Engineer: The target is a bacterial thioesterase domain-containing protein: MISHDHLVKIYYKDVDQMGIVYYSRYLEYFEASRTELLASIGLGVTDIEKNGIILPVISSHCEYSRGAKFEQKITVRSKISSIPRSRLHIDYYVFLNNEREILVSGYTEHAFINDKGVAVRAPKMILDCFRQEGLVAIGK

The starting antibody Fv, numbered sequentially along each chain, is: VH: QVQLVQSGAEVKKPGASVKVSCKASGYTFTDYQINWVRQAPGQGLEWMGDIGDDPRDTQYDKKFQGRVTMTRDTSISTAYMELSRLRSDDTAVYYCARGNYYDDYEDESIVWGQGTTVTVSS VL: DIQMTQSPSFLSASVGDRVTITCRASQGIGKNLAWYQQKPEKAPKRLIYAASNLQSGVPSRFSGSGSGTEFTLTISSLQPEDFATYYCQQDYQVTDTFGQGTKLEIK

Computed backbone of the complex, before any changes:
Amino acid sequence: MISHDHLVKIYYKDVDQMGIVYYSRYLEYFEASRTELLASIGLGVTDIEKNGIILPVISSHCEYSRGAKFEQKITVRSKISSIPRSRLHIDYYVFLNNEREILVSGYTEHAFINDKGVAVRAPKMILDCFRQEGLVAIGK
Amino acid sequence: QVQLVQSGAEVKKPGASVKVSCKASGYTFTDYQINWVRQAPGQGLEWMGDIGDDPRDTQYDKKFQGRVTMTRDTSISTAYMELSRLRSDDTAVYYCARGNYYDDYEDESIVWGQGTTVTVSS
Amino acid sequence: DIQMTQSPSFLSASVGDRVTITCRASQGIGKNLAWYQQKPEKAPKRLIYAASNLQSGVPSRFSGSGSGTEFTLTISSLQPEDFATYYCQQDYQVTDTFGQGTKLEIK
Repeated sequence: MISHDHLVKIYYKDVDQMGIVYYSRYLEYFEASRTELLASIGLGVTDIEKNGIILPVISSHCEYSRGAKFEQKITVRSKISSIPRSRLHIDYYVFLNNEREILVSGYTEHAFINDKGVAVRAPKMILDCFRQEGLVAIGK
Repeated sequence: QVQLVQSGAEVKKPGASVKVSCKASGYTFTDYQINWVRQAPGQGLEWMGDIGDDPRDTQYDKKFQGRVTMTRDTSISTAYMELSRLRSDDTAVYYCARGNYYDDYEDESIVWGQGTTVTVSS
Repeated sequence: DIQMTQSPSFLSASVGDRVTITCRASQGIGKNLAWYQQKPEKAPKRLIYAASNLQSGVPSRFSGSGSGTEFTLTISSLQPEDFATYYCQQDYQVTDTFGQGTKLEIK
């Protein structure tokens, strides 16, 4: 599997009236973490788009166990466990720095869309980047 | 040897549902996708959908979206295709097929089940 | 969805003939095309994958070529056991599509 840790410090703009991070902010943190993860293996947004492919989110999920508060530092871990088939699945885990308890967990699923708007199987150029990192199909 | 064995023929009335099973043996079930393809009498092949190694990873042809559900049970190495609200034009032979969608294994033979005849008549 | 159109729909030929079947995709699919053979009352058998790669165990008289939107299956010298219906299939899109089939009969 491959993963990336994105560090976030919680500022006043991130919290709601209850004093915790507003639930939808975590989707923004997920986006930053996965973008950095993919770029680290040669799949920056520009690299994918040069090949006529976009990766829209088609579903997302979050489970909120504890809130993060103003001035706390959190780690947003993105993780890809296997090479994709039709969809790219990315898992996310959010925890306070120096703690093991998960505050928020979730996932996103992404389609591969060509320049004519057609959903396609994972392109070879993308599969090759994951294989170079040692990822294999589920069950391998 | 790799084998897919399907459930037996079914006769159904319009509006009913059918669930066809496809039991795999001779390979690591979780390494491969299962495709479902049907063929009406005297007609060509029609791809219905597939289910990946992740059971949440399903793709259905638009013609069947909303009527078909594909599942797999890894504890008994069995895939299922359920088609609801049957019509007379759903009369066909239904095949399961083990496929590989990764280029690492493309040279492997496609393995097909024996087919399941589903007849829909009043 | 990507539509696959085969021609001809029916083909009559003699043993020993060179036979060509074509398949056209409604948009470019690269080399993501397979060819299948189906005999009556039997499950299909894949002959060619990735447009031109011969499946293991398939006689060398079968060959495939093409990319993009135009693809060809060729049987270099027709044998009696080659009477069957032939289908192309795209596997570029997440939802596969078969061509309508080409029935090959002996003269």

Analyst: All structures and effects of replacements are inferred from computed predictions, not measured.

Engineer: Does the mutant with N to Y at VL position 32 retain less predicted affinity than the starting sequence?

Analyst: Yes, it retains less. VL N32 has no stable target contact, and the mutant cannot be placed reliably, so contacts don't explain the drop.

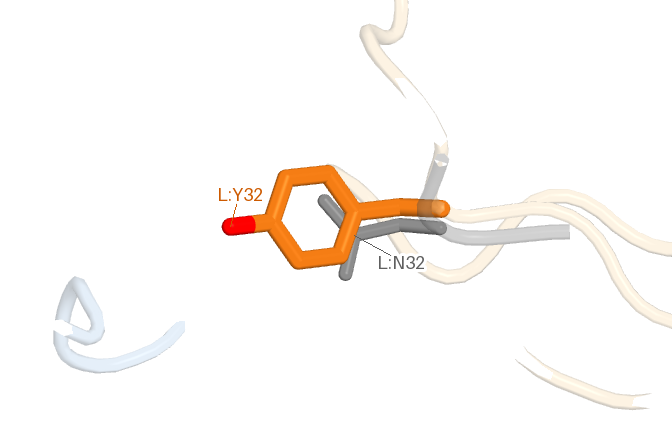
N to Y at VL position 32, overlaid on the parent's pose, with the old side chain gray, the new one orange and no target residue (otherwise blue) near enough to draw. In every panel, a dashed line is a polar contact in that particular model; the text counts only contacts that most of the models share.

Engineer: Is the binder improved by D to Y at VL position 96?

Analyst: It appears not; predicted binding worsens sharply. VL D96 forms a salt bridge with target R121. The mutant's placement is uncertain, but neutral tyrosine cannot supply that charge pair.

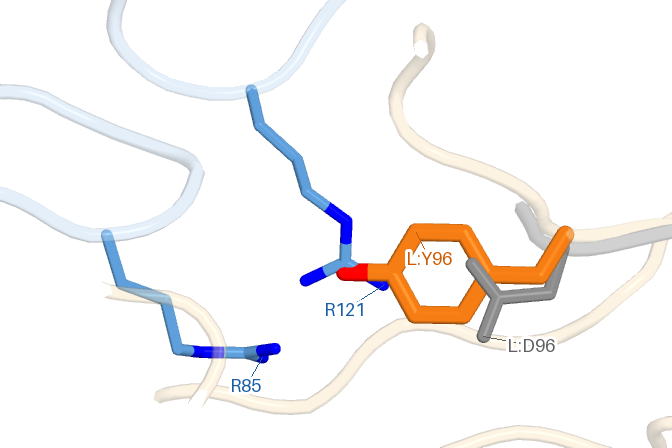
D to Y at VL position 96, overlaid on the parent's pose, with target R85 and R121.

Engineer: Does Y to G at VL position 92 tighten or loosen the modelled complex?

Analyst: It loosens it. VL Y92 hydrogen-bonds to target N114, rests against V120 and pairs backbones with R121. Glycine only grazes the latter two, suggesting that the ring helps seat this loop.

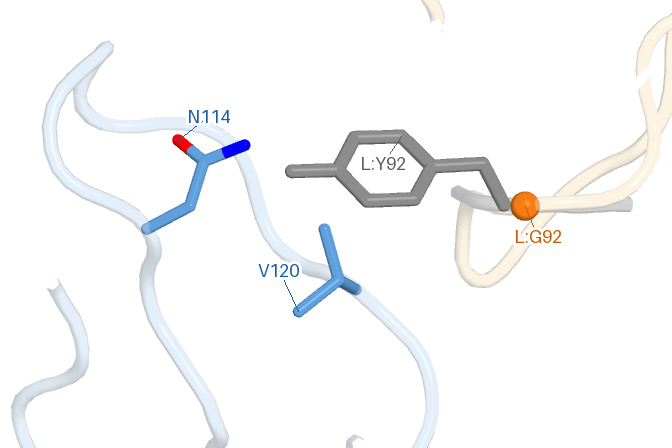
Y to G at VL position 92, with target N114 and V120.

Engineer: I'm considering ordering D to T at VH position 103 with K to D at VL position 31. Is binding better or worse?

Analyst: Better; predicted binding improves, and this becomes the parent sequence. VH D103 bridges to target K124 and R131 but sits near the acidic D128. Threonine gives up both attraction and repulsion, while VL position 31 has no lasting contact either way. Relieved repulsion could contribute, but neither replacement can be credited alone.

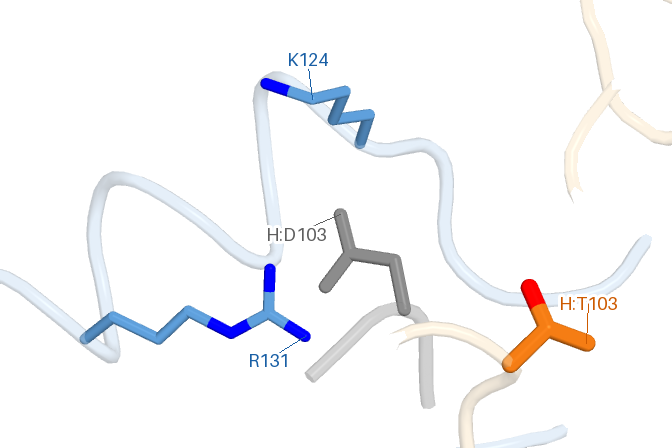
D to T at VH position 103, with target K124 and R131.

Engineer: Does Q to G at VL position 27 leave less affinity than this parent sequence has?

Analyst: Yes, less is predicted. In the parent, VL Q27 hydrogen-bonds to target N114 and lies against K116. Glycine has no side chain to reach either.

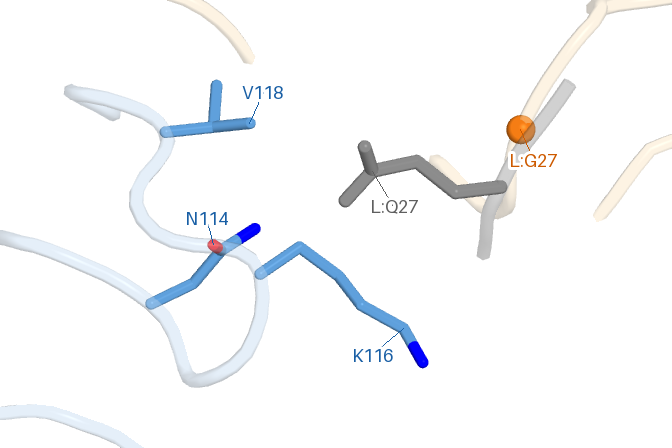
Q to G at VL position 27, with target N114, K116 and V118.

Engineer: Does V to P at VL position 94 improve the binder?

Analyst: Apparently not; predicted binding is far worse. VL V94 nestles among target S86, A119, V120 and R121, with backbone hydrogen bonds to A119 and R121. The mutant has no dependable pose, but proline lacks an amide hydrogen and may disrupt that pairing.

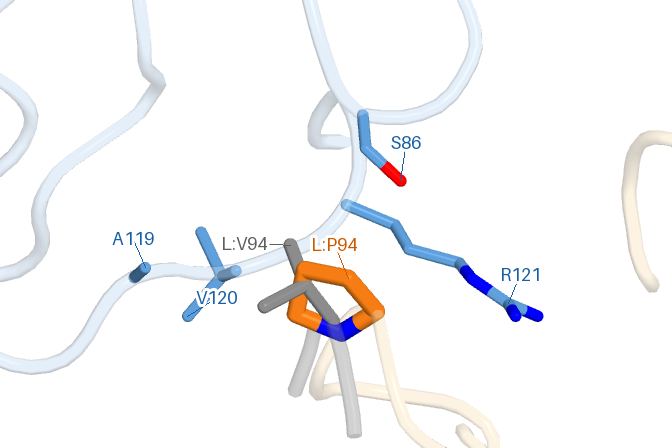
V to P at VL position 94, with target S86, A119, V120 and R121.

Engineer: In the model, do D to Y at VH position 50 and R to S at VH position 56 together tighten or loosen the complex?

Analyst: They loosen it. VH D50 forms salt bridges with target R85 and R121, whereas tyrosine offers a hydrogen bond to S86. VH R56 engages target H89 and E109, and serine keeps neither contact. Either loss of charge could matter.

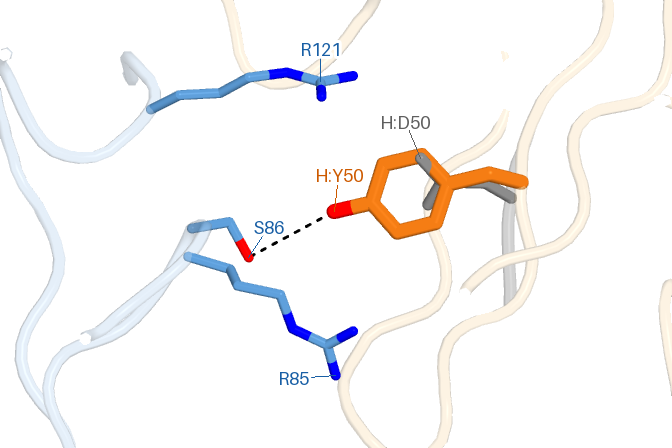
D to Y at VH position 50, with target R85, S86 and R121.

Engineer: Suppose I order D to H at VH position 31 with Y to I at VL position 92. Better or worse?

Analyst: Worse; predicted binding drops steeply. VH D31 only brushes target I138 and G139, while VL Y92 holds target N114, V120 and R121. Losing tyrosine seems the likelier cause, but the replacements aren't separated and the mutant's geometry is uncertain.

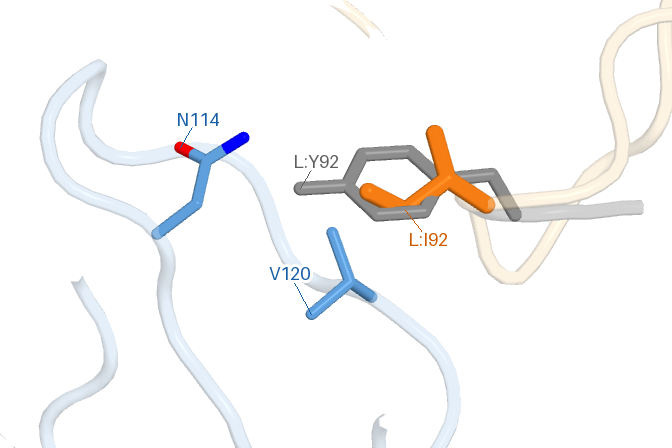
Y to I at VL position 92, with target N114 and V120.

Engineer: Does the mutant with Y to D at VH position 101 and V to M at VL position 94 retain less affinity?

Analyst: Yes, far less in the prediction. VH Y101 lies against target R85 and I138, and VL V94 fits beside target A119 and V120. Aspartate removes a broad ring and methionine may be too long, but without a trustworthy pose, both explanations are tentative.

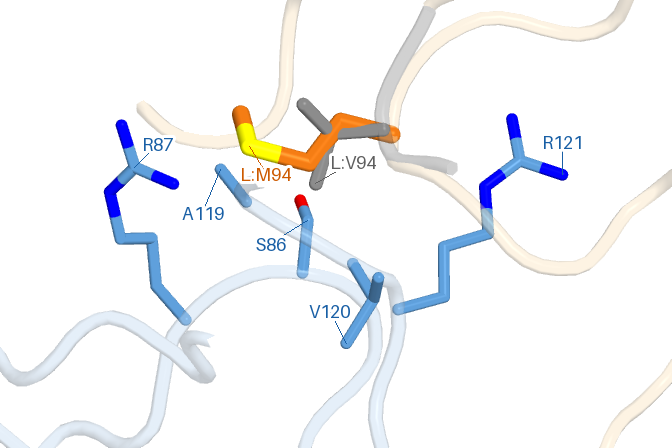
V to M at VL position 94, with target S86, R87, A119, V120 and R121.

Engineer: Is Y to R at VL position 92 an improvement?

Analyst: It appears not; modelled binding is much worse, and no pose is convincing. Arginine may be repelled by target R121. Taken with glycine and isoleucine, it suggests that tyrosine's ring and hydroxyl particularly suit target V120 and N114.

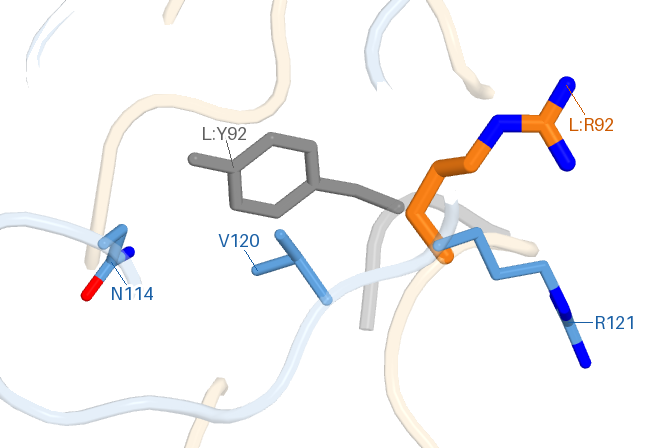
Y to R at VL position 92, overlaid on the parent's pose, with target N114, V120 and R121.

Engineer: Does D to N at VL position 91 tighten or loosen the computed complex?

Analyst: It tightens it, so this mutant is now the parent sequence. A backbone hydrogen bond to target R121 fades to a glancing contact, and the binder shifts. VH D31 and Y32 meet target I138 and VH Q33 settles against target R85, while VH Y102 releases target I83 and A137. That exchange doesn't clearly explain the gain.

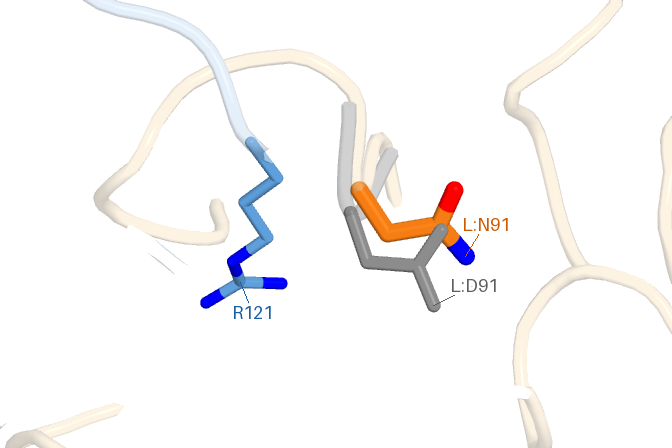
D to N at VL position 91, with target R121.

Engineer: If I order G to S at VH position 99, should I expect better or worse binding?

Analyst: Better; predicted binding improves, and the parent sequence takes on the serine. Neither residue contacts the target steadily, but the pose moves. VH D57 regains its salt bridge with target R85 and VH Y102 returns to target I83, while the packing just gained by VH D31, Y32 and Q33 disappears. Serine may act indirectly by restricting the loop's flexibility.

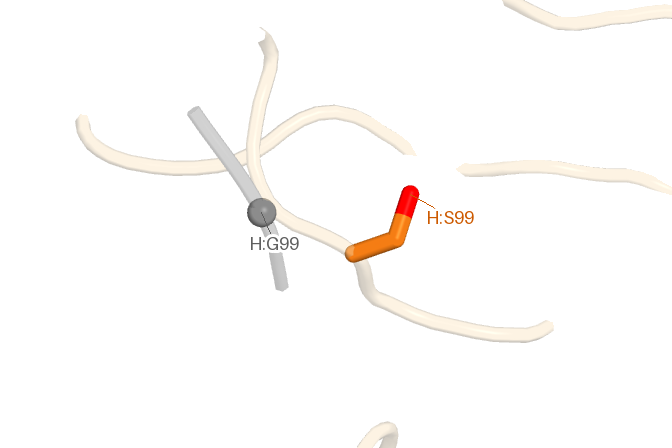
G to S at VH position 99, with no target residue near enough to draw.

Engineer: Does G to R at VH position 52 leave less affinity than the parent sequence has?

Analyst: Yes, the prediction is lower. Both residues merely skim target R85, but VH D50 loses its bridge to target R121, and VH Y101 and Y102 lose contacts with target I138. A bulky cation may disturb its neighbours here.

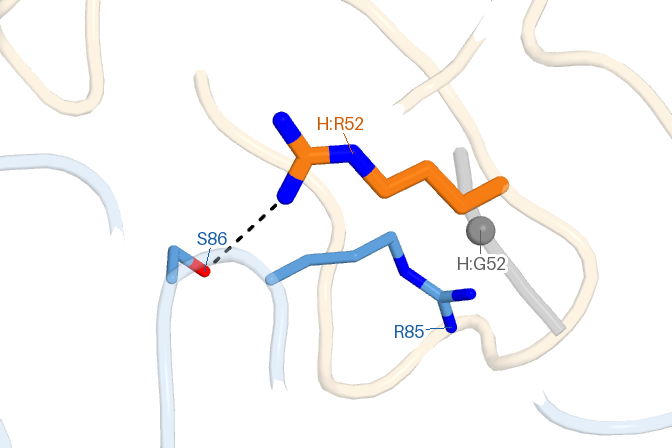
G to R at VH position 52, with target R85 and S86.

Engineer: Is the binder improved by Y to W at VH position 102?

Analyst: It appears not; predicted binding weakens. VH Y102 hydrogen-bonds to the backbone of target I83 and I138 and also touches R85, L127 and A137. Tryptophan leans on target I83, L127 and R131 without those bonds, and the shifted pose loses the salt bridges from VH D57 and D104. Tyrosine's size and hydroxyl probably fit better.

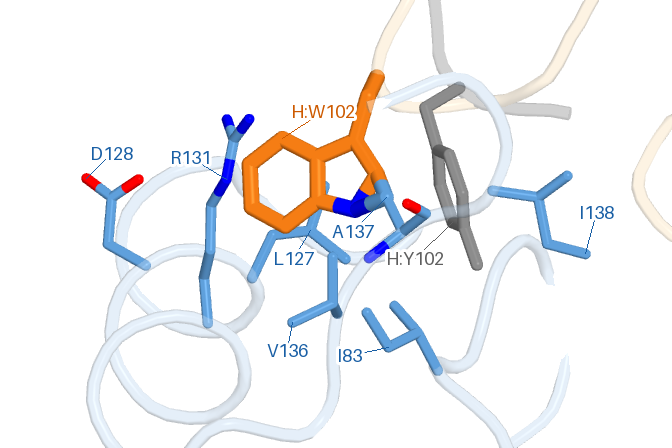
Y to W at VH position 102, with target residues including I83, L127, R131 and I138.

Engineer: Do T to N at VH position 30 and D to Y at VH position 53 tighten or loosen the modelled complex?

Analyst: They loosen it. VH T30 hydrogen-bonds to the backbone of target G139, whereas asparagine scarcely reaches I138. At VH position 53, packing moves from target I138 and G139 to A137 and I138. VH Y102 also loses its bond to target I138. The missing hydrogen bonds may be responsible, through either replacement.

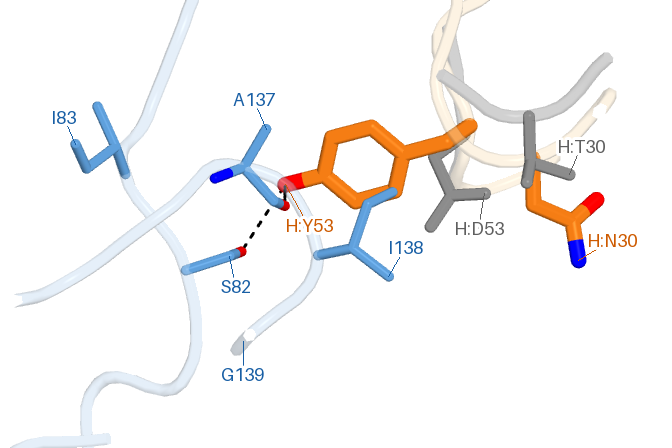
T to N at VH position 30 and D to Y at VH position 53, with target S82, I83, A137, I138 and G139.

Engineer: Which sequence ranks highest overall?

Analyst: The one combining D to T at VH position 103, G to S at VH position 99, K to D at VL position 31 and D to N at VL position 91. It has a confidently modelled interface and far better predicted binding than the start: VH: QVQLVQSGAEVKKPGASVKVSCKASGYTFTDYQINWVRQAPGQGLEWMGDIGDDPRDTQYDKKFQGRVTMTRDTSISTAYMELSRLRSDDTAVYYCARSNYYTDYEDESIVWGQGTTVTVSS VL: DIQMTQSPSFLSASVGDRVTITCRASQGIGDNLAWYQQKPEKAPKRLIYAASNLQSGVPSRFSGSGSGTEFTLTISSLQPEDFATYYCQQNYQVTDTFGQGTKLEIK

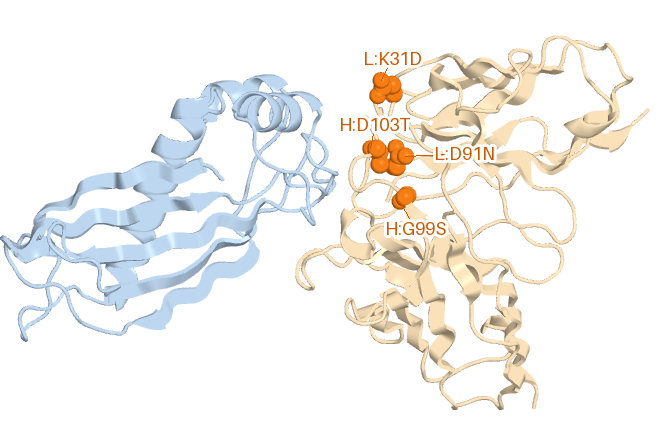
The final complex, with the target pale blue, the binder pale orange and side chains that differ from the start as orange spheres.

Engineer: What does this target want from a binder?

Analyst: The predictions favor acidic side chains facing target R85 and R121, notably at VL 96 and probably VH 50. They favor tyrosines that both pack and hydrogen-bond at VL 92 and VH 102, a compact valine with its backbone free to pair at VL 94, and glutamine at VL 27 reaching target N114.

At positions with little direct contact, they prefer asparagine at VL 91 and serine at VH 99, plus VH T103 and VL D31 as a pair. They argue against trading the central acids for aromatics, replacing those tyrosines, putting proline at VL 94 or crowding VH 52 with arginine.